# Fitting a minibinder to a helical face of lumazine synthase

A protein surface that mixes exposed hydrocarbon with charged groups poses a double problem: a binder must cover the nonpolar side chains while leaving the polar ones a partner or access to water. This site on an archaeal 6,7-dimethyl-8-ribityllumazine synthase is such a surface, formed mostly by helices with a loop at one edge.

Target sequence: MGMSSHTSNDNAATNTIRLGVVVAEFNGEITSSMLERACNHAKELNAEIRYICYVPGTFDMPLFVADLLSKDDVDAVVTLGAVIKGETMHDEIVALNASRLIADLALRYGKPVALGISGPGMNYEQAVDRINPVSTRAVSAAVNMVKRLRMLRSKGNGKGKGKGKGIDSNREDAGTIVIR

Starting minibinder, 72 residues: SDNFPGDDPYSLFYLAFKSNLAGDKERYKRAFKRGEEVYERDIANGKEPSISEEDLKAVQSLDNALKKLGEI

Here is the predicted structure of the unmutated complex.
């Protein structure tokens, strides 16, 4: 019943993107604001935040990222953190190792991880200024990557379905399929 | 042999993570272990280590993740 009722564009509801969030307690005044902005932006994008995990610092994130990626009800992970210049916890070579490990985890599980970690090398005022752009860009990246991966992966599931039908493809008649 | 450019925890952990990025897992393991040994030696000798205790815990957390996730 209700066949003629409001037909929403509910493809998003049946494919609602579910995010896991890992947020650092270090620099918590900044990261709690980043989390608030991330939650608001996820709602604007019709994405659900399924898990919020607090970890002591940025370098404590990889194990929680891995566990979140392993969950069937998580489509992508967003990390939220801030590293301010002059803090002894941070070195660029160590941060690169963490970022590489997180990228490897994304490949292992076939799910995006968006890095919402500002710094290193910023002062406190820069960290405050970056709260909104860093956190919202990370959520947008996670959501967009899930959508694009779903589109790419659906092209191989039914021959002929991807010829300009069944997905938001920018192509209908040429040999190149563009995912955006 | 352990041919490390420095004998302080900061330098040894730096070398470890640089070695991991270069794919040298064995040098990573040796340099990381040496970094921890030198840290404990500095504490035992009353010398302030070149990294904080908080930094040690951070690099140990990353090391644990690398090992448990099969990267090392």
């Amino acid at each position: 019943m209700g066949m003629s009722s409001h037909t929403s564009n509910d493809n998003a509801a049946t494919n609602t993107i579910r995010l896991g969030v890992v947020v650092a307690e270090f620099n918590g005044e900044i990261t709690s604001s980043m989390l608030e902005r991330a939650c608001n932006h996820a709602k604007e994008l019709n994405a659900e935040i399924r898990y919020i995990c607090y970890v002591p610092g940025t370098f404590d994130m990889p194990l929680f990222v891995a566990d979140l990626l392993s969950k069937d009800d998580v489509d992508a992970v967003v990390t939220l953190g801030a590293v301010i210049k002059g803090e002894t916890m941070h070195d660029e070579i160590v941060a690169l190792n963490a970022s590489r490990l997180i990228a490897d985890l994304a490949l292992r599980y076939g799910k995006p991880v968006a890095l919402g970690i500002s710094g290193p090398g910023m002062n406190y005022e820069q960290a405050v200024d970056r709260i909104n752009p860093v956190s919202t860009r990370a959520v947008s990246a996670a959501v967009n990557m899930v959508k694009r991966l779903r589109m790419l992966r659906s092209k191989g599931n039914g021959k002929g379905k991807g010829k300009g039908k069944g997905i938001d493809s920018n192509r209908e008649d040429a040999g190149t399929i563009v995912i955006r | 042999s352990d041919n490390f450019p420095g004998d302080d925890p900061y330098s040894l952990f730096y070398l470890a993570f640089k070695s991991n990025l270069a794919g040298d897992k064995e040098r990573y393991k040796r340099a990381f272990k040496r970094g921890e040994e030198v840290y404990e030696r500095d504490i035992a000798n009353g010398k302030e280590p070149s990294i904080s205790e908080e930094d040690l815990k951070a690099v140990q957390s990353l090391d644990n993740a690398l090992k448990k996730l099969g990267e090392i």

All structures, and all verdicts on whether an edit helped, hurt or made no difference, came from computation rather than measurement.

In the starting model, binder helix 1 laid Y14, F17, K18 and L21 around target I93, while binder N20 hydrogen-bonded to target N97. Binder helix 3 ran from the target's T88 loop, past target F59, to target L101 and L105. Beyond it, binder E71 formed a salt bridge with target R108.

## S61T

S61T was predicted to be deleterious relative to the starting design. Binder S61, in helix 3, had hydrogen-bonded to target D60. Threonine keeps the hydroxyl but adds a methyl near the backbone, which may have fitted poorly in this setting. The variant yielded no reliable complex in which to check.

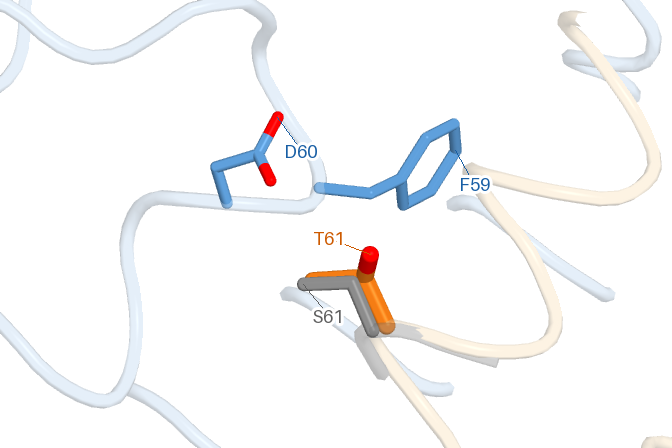
S61T near target F59 and D60, with the old side chain gray, the new one orange and target residues blue. These views use one predicted model apiece and draw its polar contacts as dashes; only those that persist from model to model count as bonds in the text.

## L21V + D55E + E71L

Predicted affinity fell with L21V + D55E + E71L. Binder L21 had rested on target I93, L96 and N97, binder D55 had hydrogen-bonded to target T88 and the M89 backbone, and binder E71 had supplied the salt bridge, which leucine cannot make. With separate regions altered and no trustworthy placement, no single edit could be blamed.

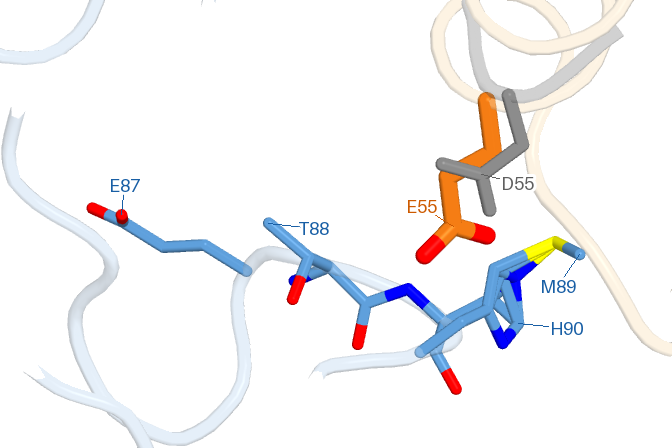
D55E beside target E87, T88, M89 and H90.

## V59F

V59F was computed to be favorable and became the running best. In helix 3, binder V59 had only grazed target V94, whereas phenylalanine lay against both target H90 and V94. The larger ring probably filled underused space. That apparently outweighed the loss of contacts between binder D55 and target M89, and of packing between binder L62 and target A98. Both chains now had an F59.

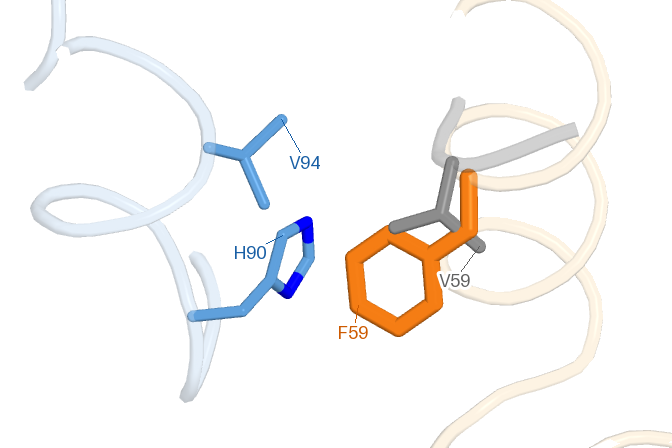
V59F with target H90 and V94.

## Y14E + L62I

The predicted effect of Y14E + L62I was negative against the V59F design. Binder Y14 had covered target I93, but glutamate only brushed target M89 and I93. In helix 3, binder I62 settled on target F59 and A98, where leucine had made light contact. Target I93 also gained binder K18 and lost binder L21. Closer packing at one position did not ensure a better design overall.

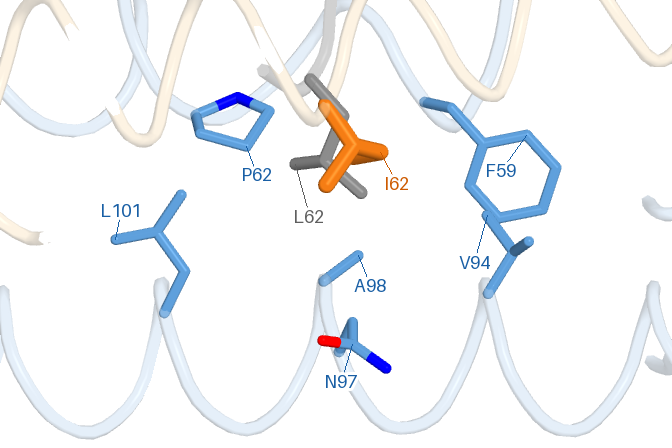
L62I among target F59, P62, V94, N97, A98 and L101.

## L21W

Predicted binding was greatly reduced by L21W. Binder L21 had fitted against target I93, L96 and N97, and the tryptophan variant could not be placed with confidence. The rigid indole was plausibly too bulky for that stretch of target helix.

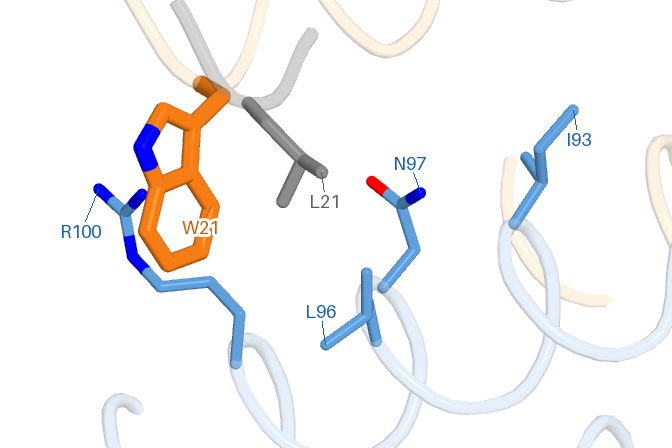
L21W with target I93, L96, N97 and R100.

## L21V + L62Y

L21V + L62Y was computed to be unfavorable. The shorter binder V21 kept target L96 and N97 but no longer reached I93. Binder Y62 spread over target F59, P62, N97, A98 and L101 and hydrogen-bonded to the N97 backbone. Meanwhile, binder F17 and F59 both exchanged target V94 for target F59. The tyrosine may have displaced its neighbors, although its effect could not be separated from the valine's.

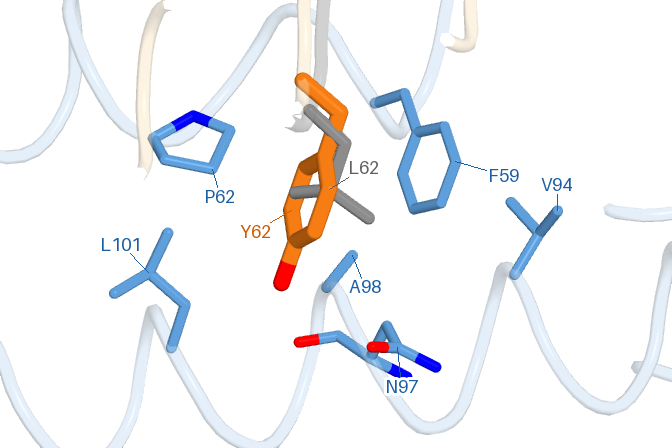
L62Y among target F59, P62, V94, N97, A98 and L101.

## Y10H

Y10H was predicted to be about neutral and was not carried forward. In helix 1, binder Y10 had leaned on target M89 and H90, and histidine retained only H90. New packing of binder K18 on target I93 and binder L62 on target A98 may have compensated for the smaller ring.

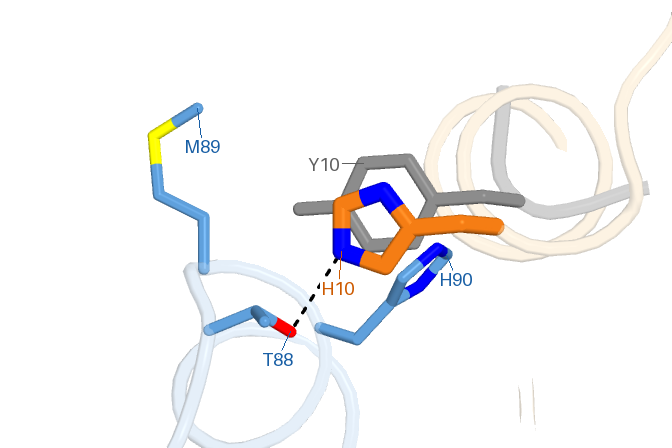
Y10H near target T88, M89 and H90.

## L62I

With L62I alone, predicted affinity fell sharply from that of the V59F design. Binder L62 had sat loosely among target F59, P62, V94, N97, A98 and L101, and no dependable complex emerged for isoleucine. Moving the branch closer to the backbone changes shape without changing size, and that shape apparently did not suit the binder as it then stood.

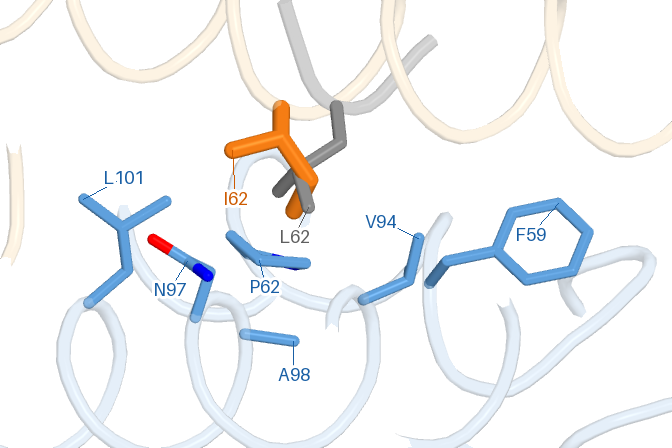
L62I with target F59, P62, V94, N97, A98 and L101.

## Y14E + A58P + S61T

Predicted binding was improved by Y14E + A58P + S61T, and all three edits joined V59F in the running best. Binder E14 had no persistent target contact, giving up tyrosine's hold on target I93. Binder P58 met target F59 as alanine had, and binder T61 packed against target D60 in place of serine's hydrogen bond. Binder L62 gained target V94 and A98, while binder F17 lost V94.

Since S61T alone had been unfavorable, context evidently mattered. Proline restricts the backbone and may have adjusted how the early part of helix 3 was seated, but this variant did not isolate it.

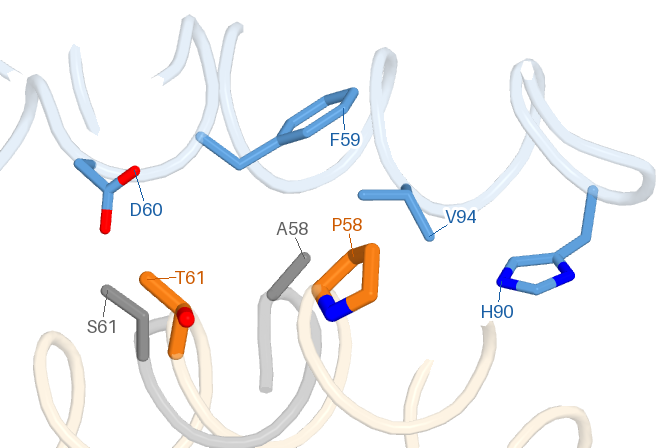
A58P + S61T near target F59, D60, H90 and V94.

## S1Q + L62I

Predicted affinity rose sharply with S1Q + L62I, and both edits entered the running best. Binder position 1, in the terminal loop, made no lasting target contact before or after. Binder L62 had engaged target V94 and A98, whereas I62 engaged target F59 and A98. Binder F17 recovered target V94, and binder T61 added target F59.

The contacts pointed to isoleucine, though a contribution from Q1 could not be excluded. An edit that had been strongly deleterious was now part of a large gain, perhaps because P58 and T61 had reshaped its surroundings.

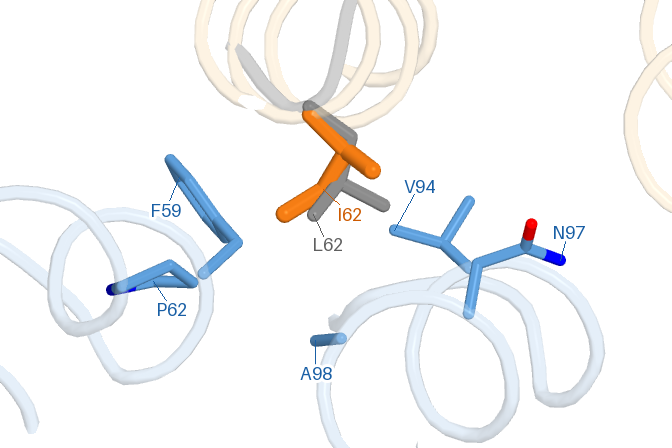
L62I beside target F59, P62, V94, N97 and A98.

## P58A + T61S

The double reversion P58A + T61S was predicted to be strongly deleterious. Binder A58 still touched target F59, while binder S61 regained the hydrogen bond to target D60 but lacked threonine's packing on target F59 and D60. Farther away, binder L21, F59 and L69 lost packing on target R100, I93 and L63, respectively. Such scattered losses suggested that the P58 and T61 pair helped seat the whole interface when I62 was present.

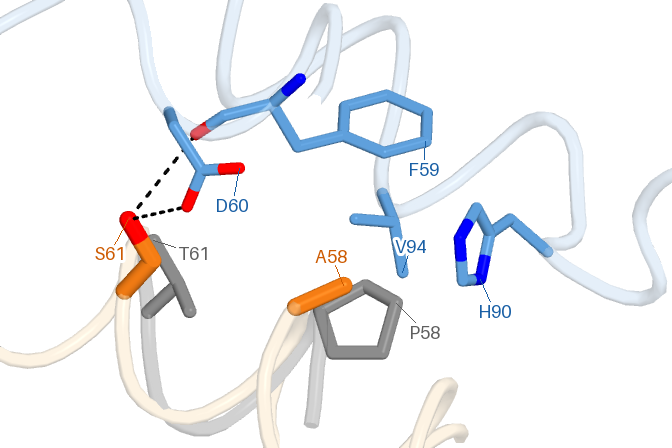
P58A + T61S near target F59, D60, H90 and V94.

## L21Q + L69Y + E71F

L21Q + L69Y + E71F had a negative predicted effect. Binder Q21 kept leucine's backbone hydrogen bond to target R100 but not its packing there. Late in helix 3, binder Y69 retained target A66 and L105 but lost L63 and L101. Binder F71 lay across target L101, D104, L105 and R108, removing a like-charge approach to D104 along with the R108 salt bridge. The added aromatic surface seemingly did not repay the combined losses.

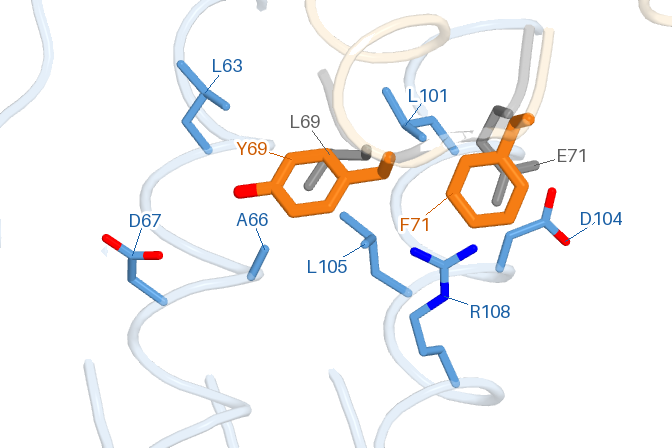
L69Y + E71F with target L63, A66, D67, L101, D104, L105 and R108.

## P58A + I62F

Predicted binding was reduced by P58A + I62F. Binder A58 stayed on target F59. Binder F62 also kept that contact and reached target P62, N97 and L101, but left A98. Binder F17 and F59 both lost target V94, as in the Y62 variant, which suggested that a ring at position 62 disturbs them. Removing the proline may also have contributed.

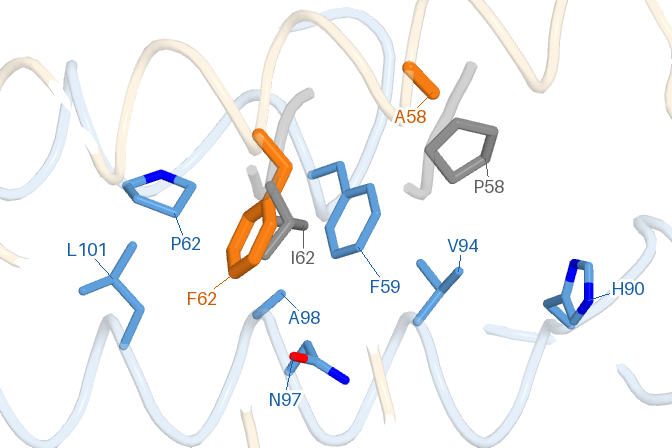
P58A + I62F among target F59, P62, H90, V94, N97, A98 and L101.

## P58W

P58W was computed to be highly unfavorable. Compact binder P58 had sat directly against target F59, and the tryptophan variant had no convincing bound arrangement. A space that accepted alanine or proline probably lacked room for an indole.

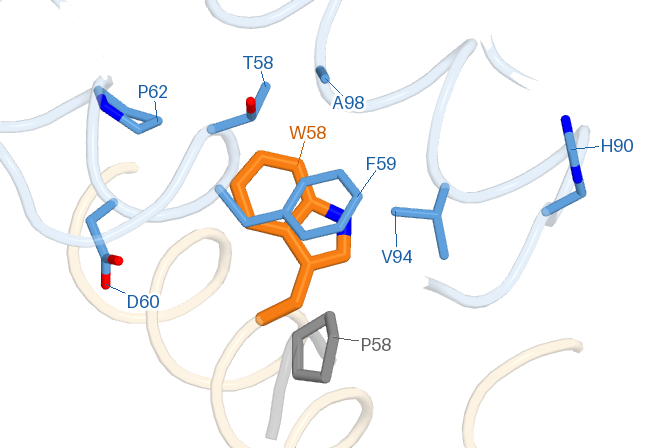
P58W with target T58, F59, D60, P62, H90, V94 and A98.

## L21G + L69I

Predicted affinity fell steeply with L21G + L69I. Binder L21 had covered target L96, N97 and R100, and binder L69 had spanned target L63, A66, L101 and L105. Glycine removes a side chain and tends to destabilize helices, while isoleucine alters the packing shape. Without a reliable model of the complex, the loss could not be divided between them.

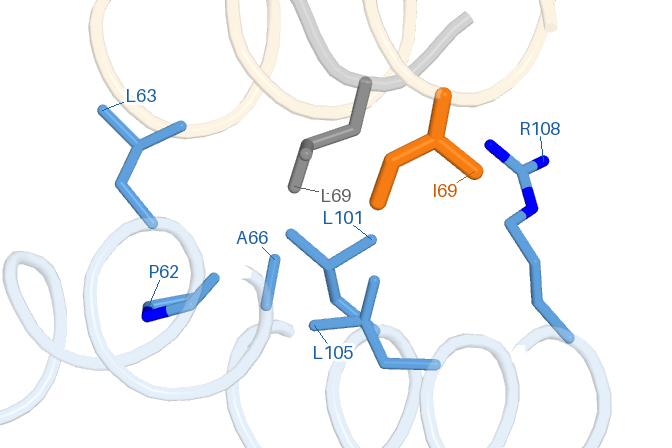
L69I among target P62, L63, A66, L101, L105 and R108.

## What this target wants from a binder

The best design carried S1Q + Y14E + A58P + V59F + S61T + L62I, and its predicted binding was greatly improved over the start.

Final sequence: QDNFPGDDPYSLFELAFKSNLAGDKERYKRAFKRGEEVYERDIANGKEPSISEEDLKPFQTIDNALKKLGEI

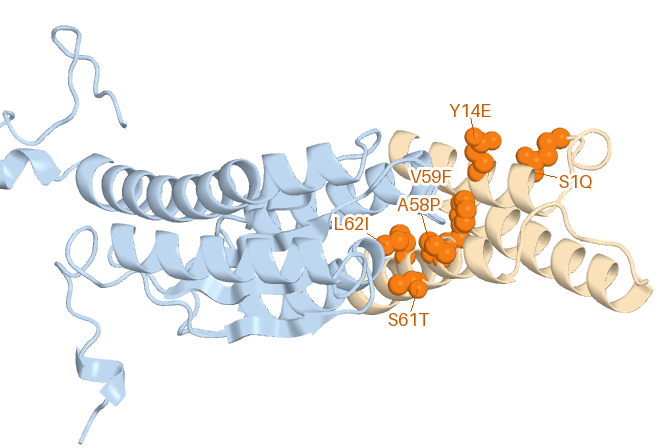
The final complex, with the target pale blue, the binder pale orange and side chains that differ from the start as orange spheres.

The predictions favored a closely fitted nonpolar surface. On binder helix 3, that meant phenylalanine at 59 over target I93 and V94, and the compact set P58, T61 and I62 around target F59. That set was favored in combination, since S61T and L62I were each unfavorable when introduced alone.

The best model also kept binder F17 over target I93, V94 and N97, binder L21 against target L96, N97 and R100, and binder L69 among target L63, L101 and L105. Polar links joined binder Y10, N20 and E71 to target D91, N97 and R108, respectively. Of those three binder positions, only 10 was edited alone, and it tolerated histidine in an earlier design.

The predictions argued against tryptophan at binder positions 21 and 58. Less directly, because the edits came in groups, they disfavored aromatic rings at 62, smaller or polar residues at 21, and replacing L69 or E71. Added bulk was favored at binder position 59, where a small side chain had fallen short of the target. Elsewhere, predicted binding seemed to depend more on how neighboring shapes fitted together.